# Designing a nanobody against Legionella D-lyxose ketol-isomerase

The surface covered by this nanobody, on D-lyxose ketol-isomerase from Legionella, combines a largely hydrophobic patch of beta strands with a short N-terminal helix and loops bearing charged side chains. All structures and binding outcomes here came from computation, not experiment.

Target sequence: MDDSSFREIIAKDEDFLIFKLNIDKDTNLPNHKPKGQTTIIPIRGKGYLTKNGDKIEIKPGTAIGLTPNDTHCLVTETSLEVLVVEIL

Starting nanobody: QVQLVESGGGLVQAGGSLRLSCAASGSIYWIYIMGWYRQAPGKQRELVAAINSGGRTEYADSVKGRFTISRDNAKNTVYLQMNSLKPGDTAVYYCNLRLFIGPDSEDYWGQGTQVTVSS

Numbering runs sequentially along each chain, without an antibody scheme. At the start, binder W30 in CDR1 lay against target L21, I23, L29, I40 and L74. CDR2 met the target's N-terminus and D24, while CDR3 reached target R7, K35 and L88. Each trial made substitutions in the parent, meaning the best design up to then, and was compared with it.

## Trial 1: I28T, N52T, P103F

With I28T, N52T and P103F together, the modelled interaction got weaker. In the parent, binder I28 had grazed target H32, N52 had rested against target M1 and F6, and P103 against target L88. The variant could not be placed reliably, so there were no new contacts to interpret and no way to single out one substitution.

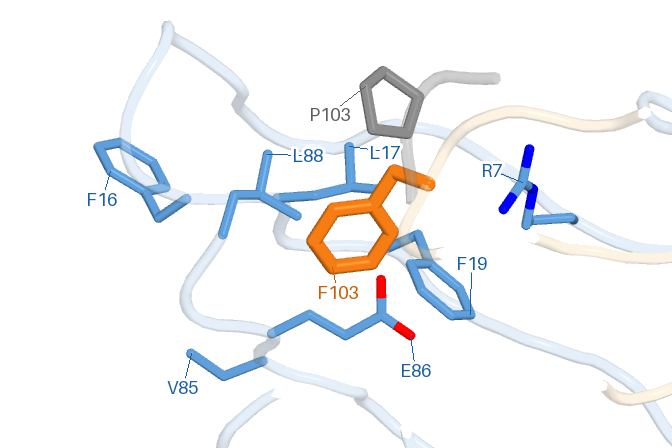
P103F overlaid on the parent's pose near target F16, L17, E86 and L88, with the old side chain gray, the new one orange and target residues blue. Here and below, any dashes link polar atoms that lie close in one sampled model; the text goes by what most predictions agree on, which may be fewer bonds.

## Trial 2: I31V

I31V left predicted affinity about the same, and the parent was retained. Valine at this CDR1 position touched target F6, R7, F19 and L21, just as isoleucine had. The extra carbon of isoleucine apparently contributed little.

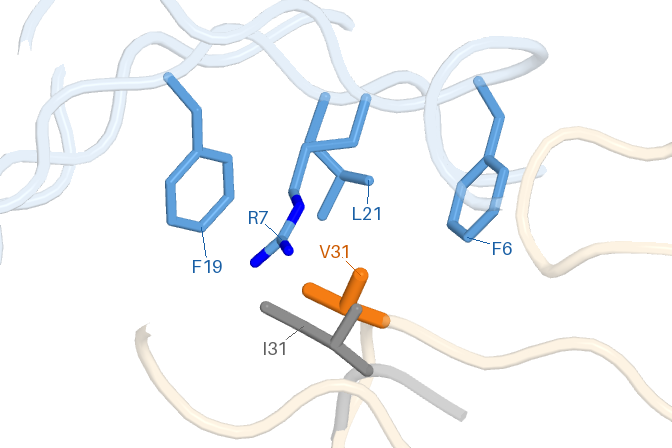
I31V beside target F6, R7, F19 and L21.

## Trial 3: S53D

S53D came out behind in the prediction. Binder S53, in CDR2, had sat at the fringe of target F6, I23, T27 and L29. The aspartate variant had no dependable pose, but a charge may be costly in such mostly nonpolar surroundings.

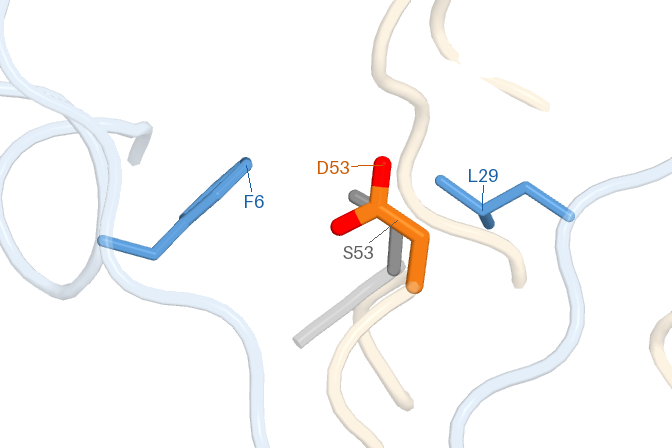
S53D overlaid on the parent's pose, near target F6 and L29.

## Trial 4: I31V, F100L, I101T

Combining I31V, F100L and I101T made no real difference to predicted affinity, so the parent stayed. Binder V31 kept its neighbours, while L100 preserved the contacts of phenylalanine with target D3, F6 and R7 and added a backbone hydrogen bond to R7. Binder T101 gave up the contact with target K35 and only brushed R7, L17 and E86. Small gains and losses may have cancelled.

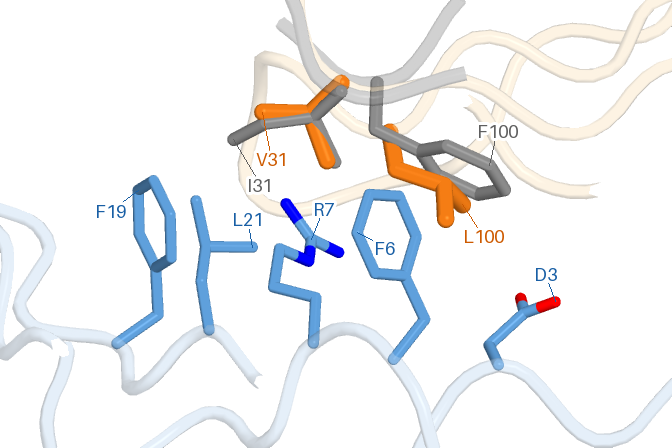
I31V and F100L among target D3, F6, R7, F19 and L21.

## Trial 5: I31N, I101E, P103R

Predicted affinity rose sharply with I31N, I101E and P103R, and this design became the parent. Binder N31 kept target R7 and L21 but let go of F6 and F19. In CDR3, I101 had merely leaned on target K35, whereas E101 also hydrogen-bonded to that residue's backbone and to target H32. Binder R103 stayed against target L88 and added a hydrogen bond to the backbone of target E14.

Long polar side chains plausibly suited these loops because they can both lie along the surface and bond at their tips. Since the substitutions arrived together, the gain could not be assigned to any one.

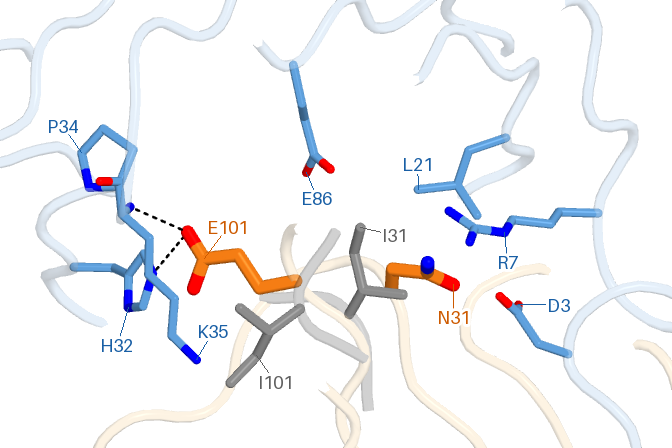
I31N and I101E with target R7, L21, H32, K35 and E86.

## Trial 6: E101D

E101D was predicted to destabilize the complex. Aspartate still touched target K35, but lost the hydrogen bonds that glutamate had made to target H32 and the K35 backbone. It also sat close to the like charge of target E86. The charge had not changed, so reach probably mattered: one methylene less left the carboxylate in a poorer spot.

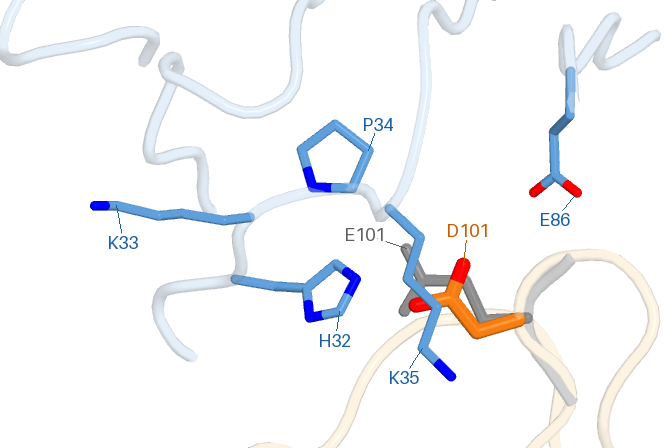
E101D near target H32, K35 and E86.

## Trial 7: N31L, S53V, E101P

The variant carrying N31L, S53V and E101P was much less likely to bind, by the model. It yielded no trustworthy pose. In the parent, binder N31 had touched target R7 and L21, and S53 had paired backbones with target D24. Proline could not reproduce the side-chain hydrogen bonds of binder E101 to target H32 and K35, which may have contributed, though the other substitutions could also have hurt.

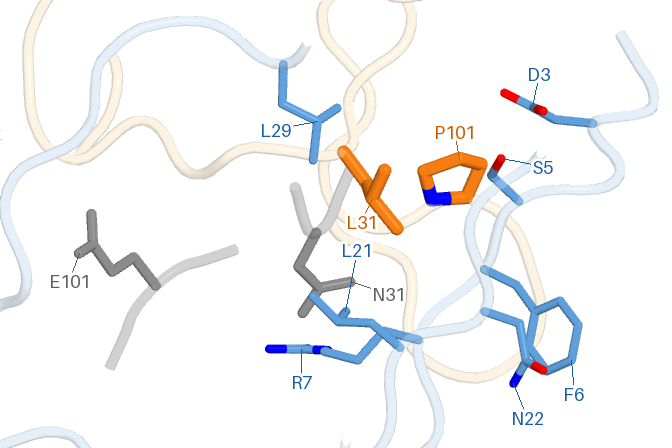
N31L and E101P, with target residues including F6, R7, L21 and L29.

## Trial 8: I33L

Predicted affinity fell with I33L. Either side chain at this CDR1 position touched target M1 and F6, but CDR3 differed: binder D104 lost a salt bridge to target K35, E101 no longer lay against target H32, and R103 moved its hydrogen bond from the backbone of target E14 to that of D13. The altered branching may have shifted the neighbouring loop, though the local contacts did not explain the result.

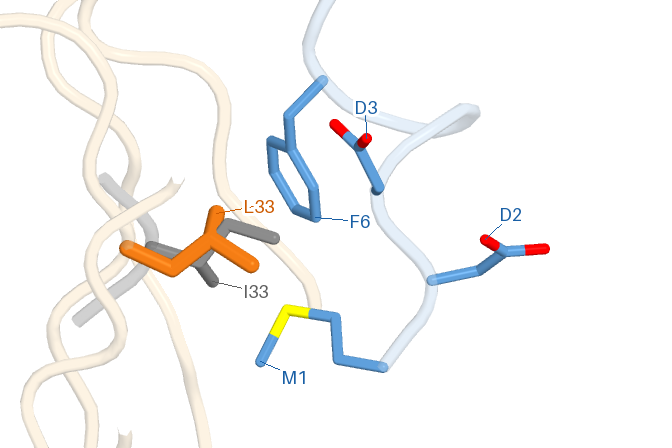
I33L beside target M1, D2, D3 and F6.

## Trial 9: Y29Q

Y29Q weakened the modelled interaction. Binder Y29 had lain against target H32 and H72 and hydrogen-bonded to H72, whereas glutamine kept only the H32 contact. Binder E101 also lost its bond to the backbone of target K35. A flexible amide seemed a poor stand-in for a rigid ring that could span both histidines.

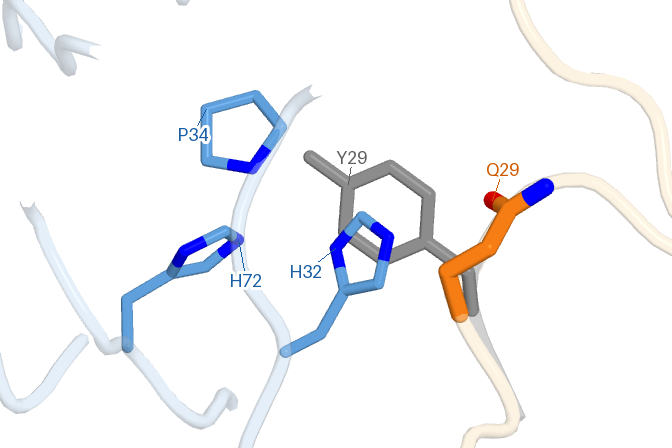
Y29Q near target H32, P34 and H72.

## Trial 10: S53N

With S53N, the design was less likely to bind, by the model. The backbone hydrogen bond to target D24 survived, but binder N31 lost target L21 and framework residue L47 lost target M1. Asparagine is uncharged, so this result and the earlier S53D together suggested that size was a constraint here.

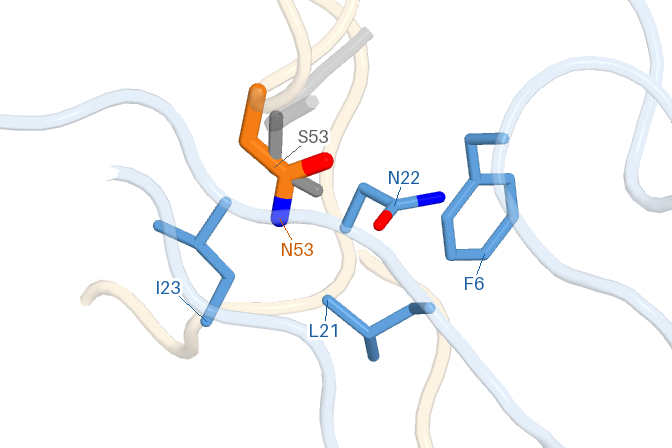
S53N beside target F6, L21, N22 and I23.

## Trial 11: E58K

E58K was predicted to stabilize the complex and was carried forward. In this parent, binder E58 in CDR2 had made only glancing contact with target M1 and F6. Lysine hydrogen-bonded to target S5 and settled against F6, while binder R98 gained a salt bridge to target D3. With target D2 and D3 making the N-terminus acidic, reversing the charge probably helped as well.

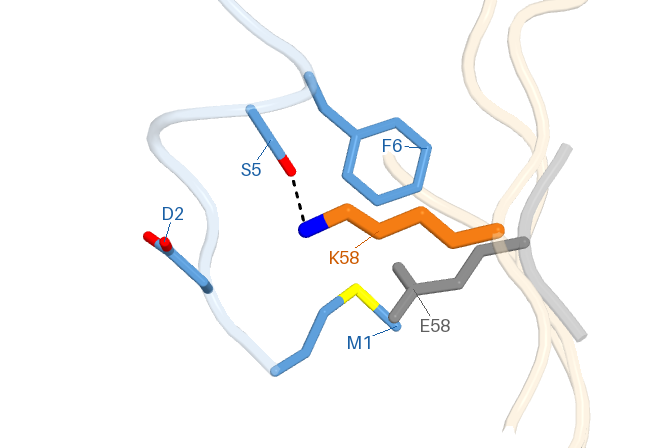
E58K near target M1, D2, S5 and F6.

## Trial 12: G26W

G26W came out far behind in the prediction. Binder G26, at the start of CDR1, had only skimmed target P30, and no credible pose emerged for the variant. Tryptophan may have been too bulky, or the loop may have needed a backbone conformation that glycine adopts more easily.

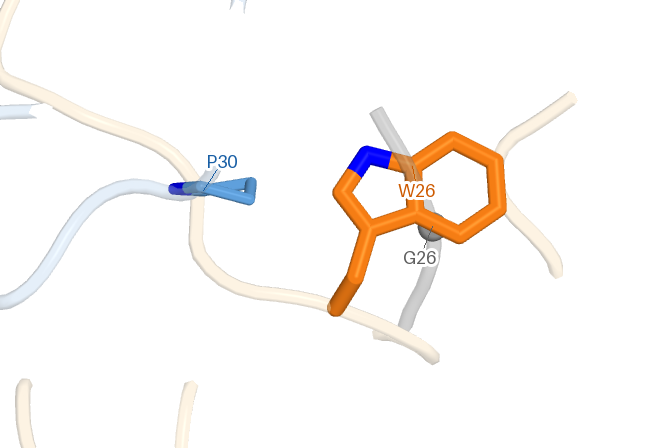
G26W overlaid on the parent's pose, next to target P30.

## Trial 13: N31F

N31F lowered predicted affinity. Binder N31 had touched target F19 and L21, and phenylalanine extended this to I40 and V84. However, binder W30 lost target L21 and binder Y29 lost target H72. The ring probably competed with W30 for the same hydrophobic patch, so filling more space came at its neighbours' expense.

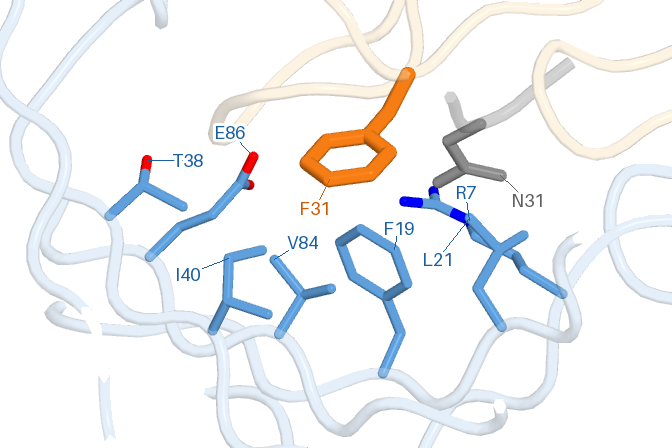
N31F among target F19, L21, I40 and V84.

## Trial 14: Y29L, N52S, G54S

The modelled interaction got much weaker with Y29L, N52S and G54S. Leucine lost the tyrosine's hold on target H32 and H72. Binder S52 still touched target F6 but lacked asparagine's hydrogen bond to its backbone. Binder S54 bonded to the backbone of target S5, replacing glycine's backbone pairing with target N22, and binder S53 lost its bond to N22 too. Both CDR1 and CDR2 were disturbed, so this trial could not apportion the damage.

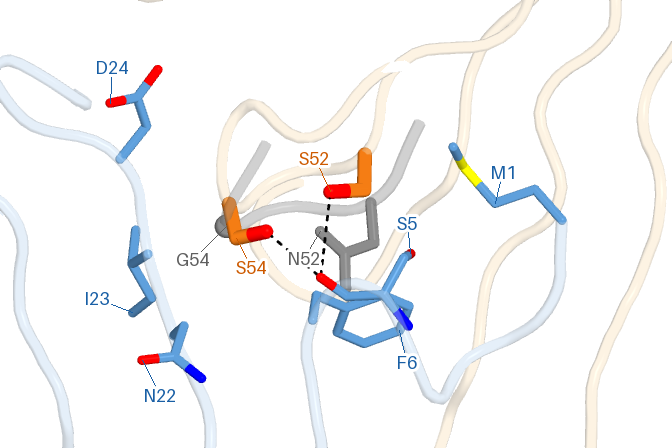
G54S and N52S near target S5, F6, N22 and D24.

## Trial 15: Y29L

Y29L alone caused a large fall in predicted affinity. Leucine stayed against target H32 but lost the contact and hydrogen bond with H72. Binder E101 also came away from target H32, and R103 from the backbone of target E14. As with glutamine, removing tyrosine loosened CDR3, suggesting that its ring and hydroxyl helped organize this side of the interface. This substitution could by itself account for much of the preceding result.

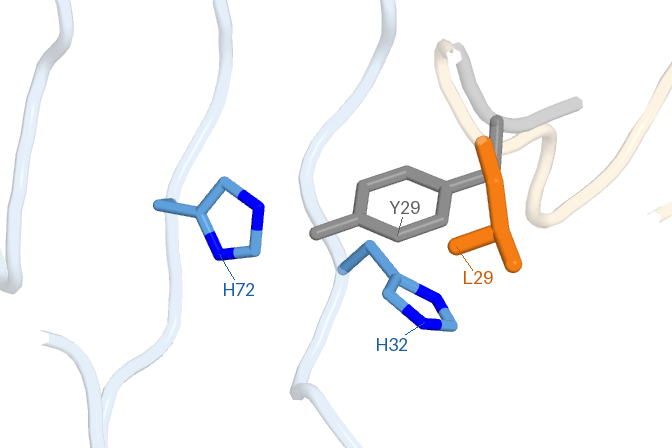
Y29L beside target H32 and H72.

## Trial 16: L99S

L99S strengthened the modelled interaction and gave the next parent. Neither leucine nor serine at this CDR3 position had a lasting contact with the target, so the effect was presumably indirect. Binder S27 gained a hydrogen bond to target H32, I28 met target L29, and Y29 exchanged target H72 for a hydrogen bond to E86. A smaller residue may have allowed CDR1 to settle differently.

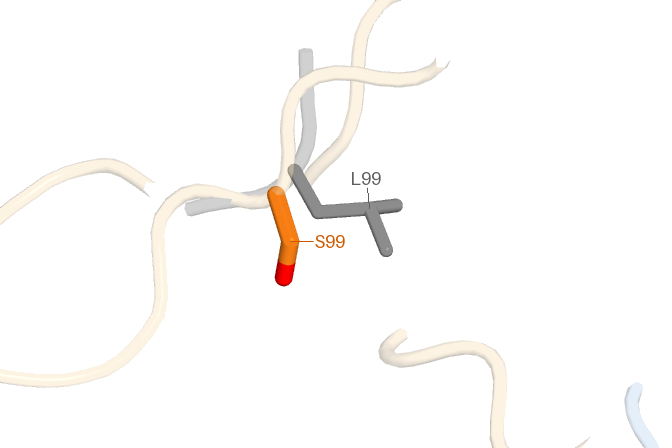
L99S, with no target residue close enough to be drawn.

## Trial 17: G54T

G54T was predicted to destabilize the complex severely. Binder G54 had formed a backbone-to-backbone hydrogen bond with target N22, which threonine replaced with simple contact. Binder N52 lost its bond to the backbone of target F6, and W30 lost target T38 and L66. Serine had broken the same N22 pairing, so this CDR2 turn probably relied on glycine's small size or backbone freedom.

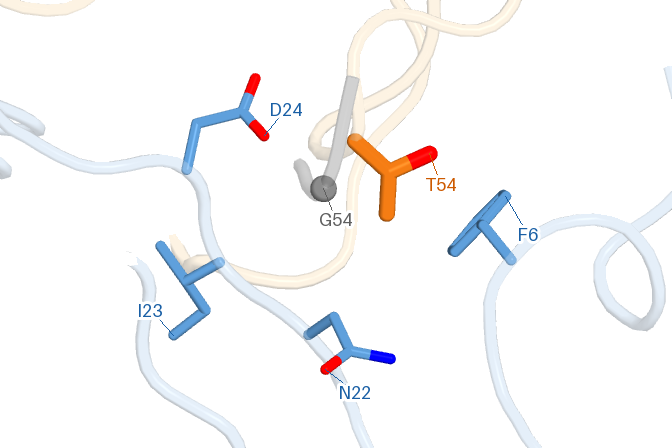
G54T near target F6, N22, I23 and D24.

## Trial 18: S53D

Made in the current parent, S53D lowered predicted affinity steeply. Aspartate kept the backbone pairing with target D24, but lost serine's hydrogen bond to the backbone of target N22 and lay against target L21. A carboxylate cannot donate a hydrogen bond as a hydroxyl does, and it fits poorly beside leucine. Along with the earlier aspartate and asparagine results, this pointed to a site suited to a small, neutral side chain.

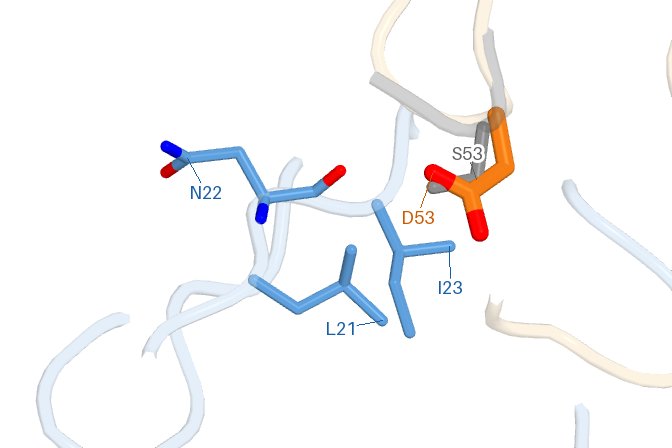
S53D beside target L21, N22 and I23.

## Trial 19: N31I, G55N, K58N

Together, N31I, G55N and K58N came out far behind in the prediction. Binder I31 added target F6 to its contacts with F19 and L21, and N55 hydrogen-bonded to target T27, where glycine had only grazed D24. Binder N58 lost lysine's contacts with target S5 and F6, hardly reaching M1. The whole pose shifted, and binder W30 lost target I23. Removing the lysine plausibly contributed, but its effect was not isolated.

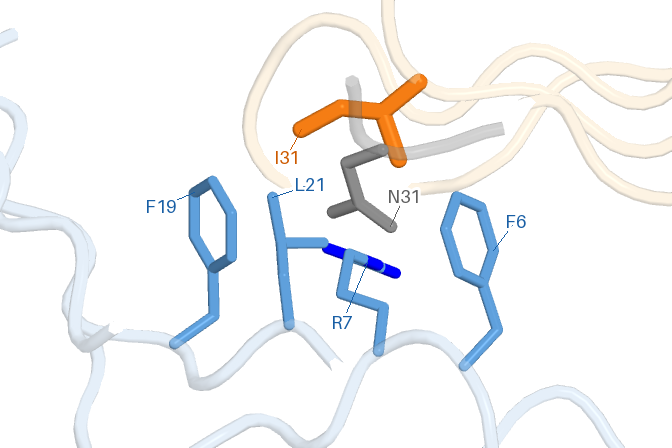
N31I among target F6, R7, F19 and L21.

## What this target wants from a binder

The best design came from trial 16 and carried I31N, E58K, L99S, I101E and P103R. It was predicted to bind far more strongly than the start, with a confidently modelled interface.

Final nanobody: QVQLVESGGGLVQAGGSLRLSCAASGSIYWNYIMGWYRQAPGKQRELVAAINSGGRTKYADSVKGRFTISRDNAKNTVYLQMNSLKPGDTAVYYCNLRSFEGRDSEDYWGQGTQVTVSS

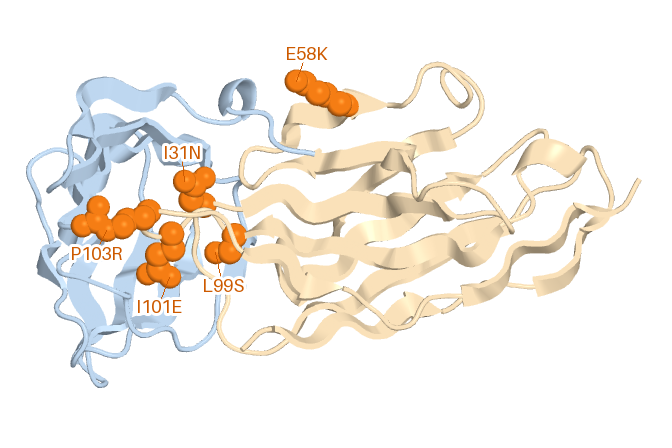
The whole final complex, with the target pale blue, the binder pale orange and side chains that differ from the start as orange spheres.

The predictions favor a large aromatic anchor surrounded by well-placed polar groups. Binder W30, never itself substituted, filled the patch formed by target L21, I23, T38, I40, L66, H72, L74 and V84. Beside it, they favor tyrosine at binder position 29, against target H32 and bonded to E86, and a modest side chain such as asparagine at 31. Isoleucine at 33 was preferred to leucine against target M1 and F6.

In CDR2, they favor binder S53 and G54 fitting closely along the backbone of target N22 and D24, with lysine at 58 reaching target S5 and F6. In CDR3, they favor serine over leucine at 99 and a full-length glutamate at 101 for target H32 and K35. Binder R103 reached target E14 and L88, though its own contribution was not isolated.

The predictions argue against bulk at binder positions 26, 31 and 54, a larger or acidic residue at 53, a shorter acid at 101, and loss of the tyrosine at 29. A new contact was of little predicted value when it displaced those already holding the loops in place.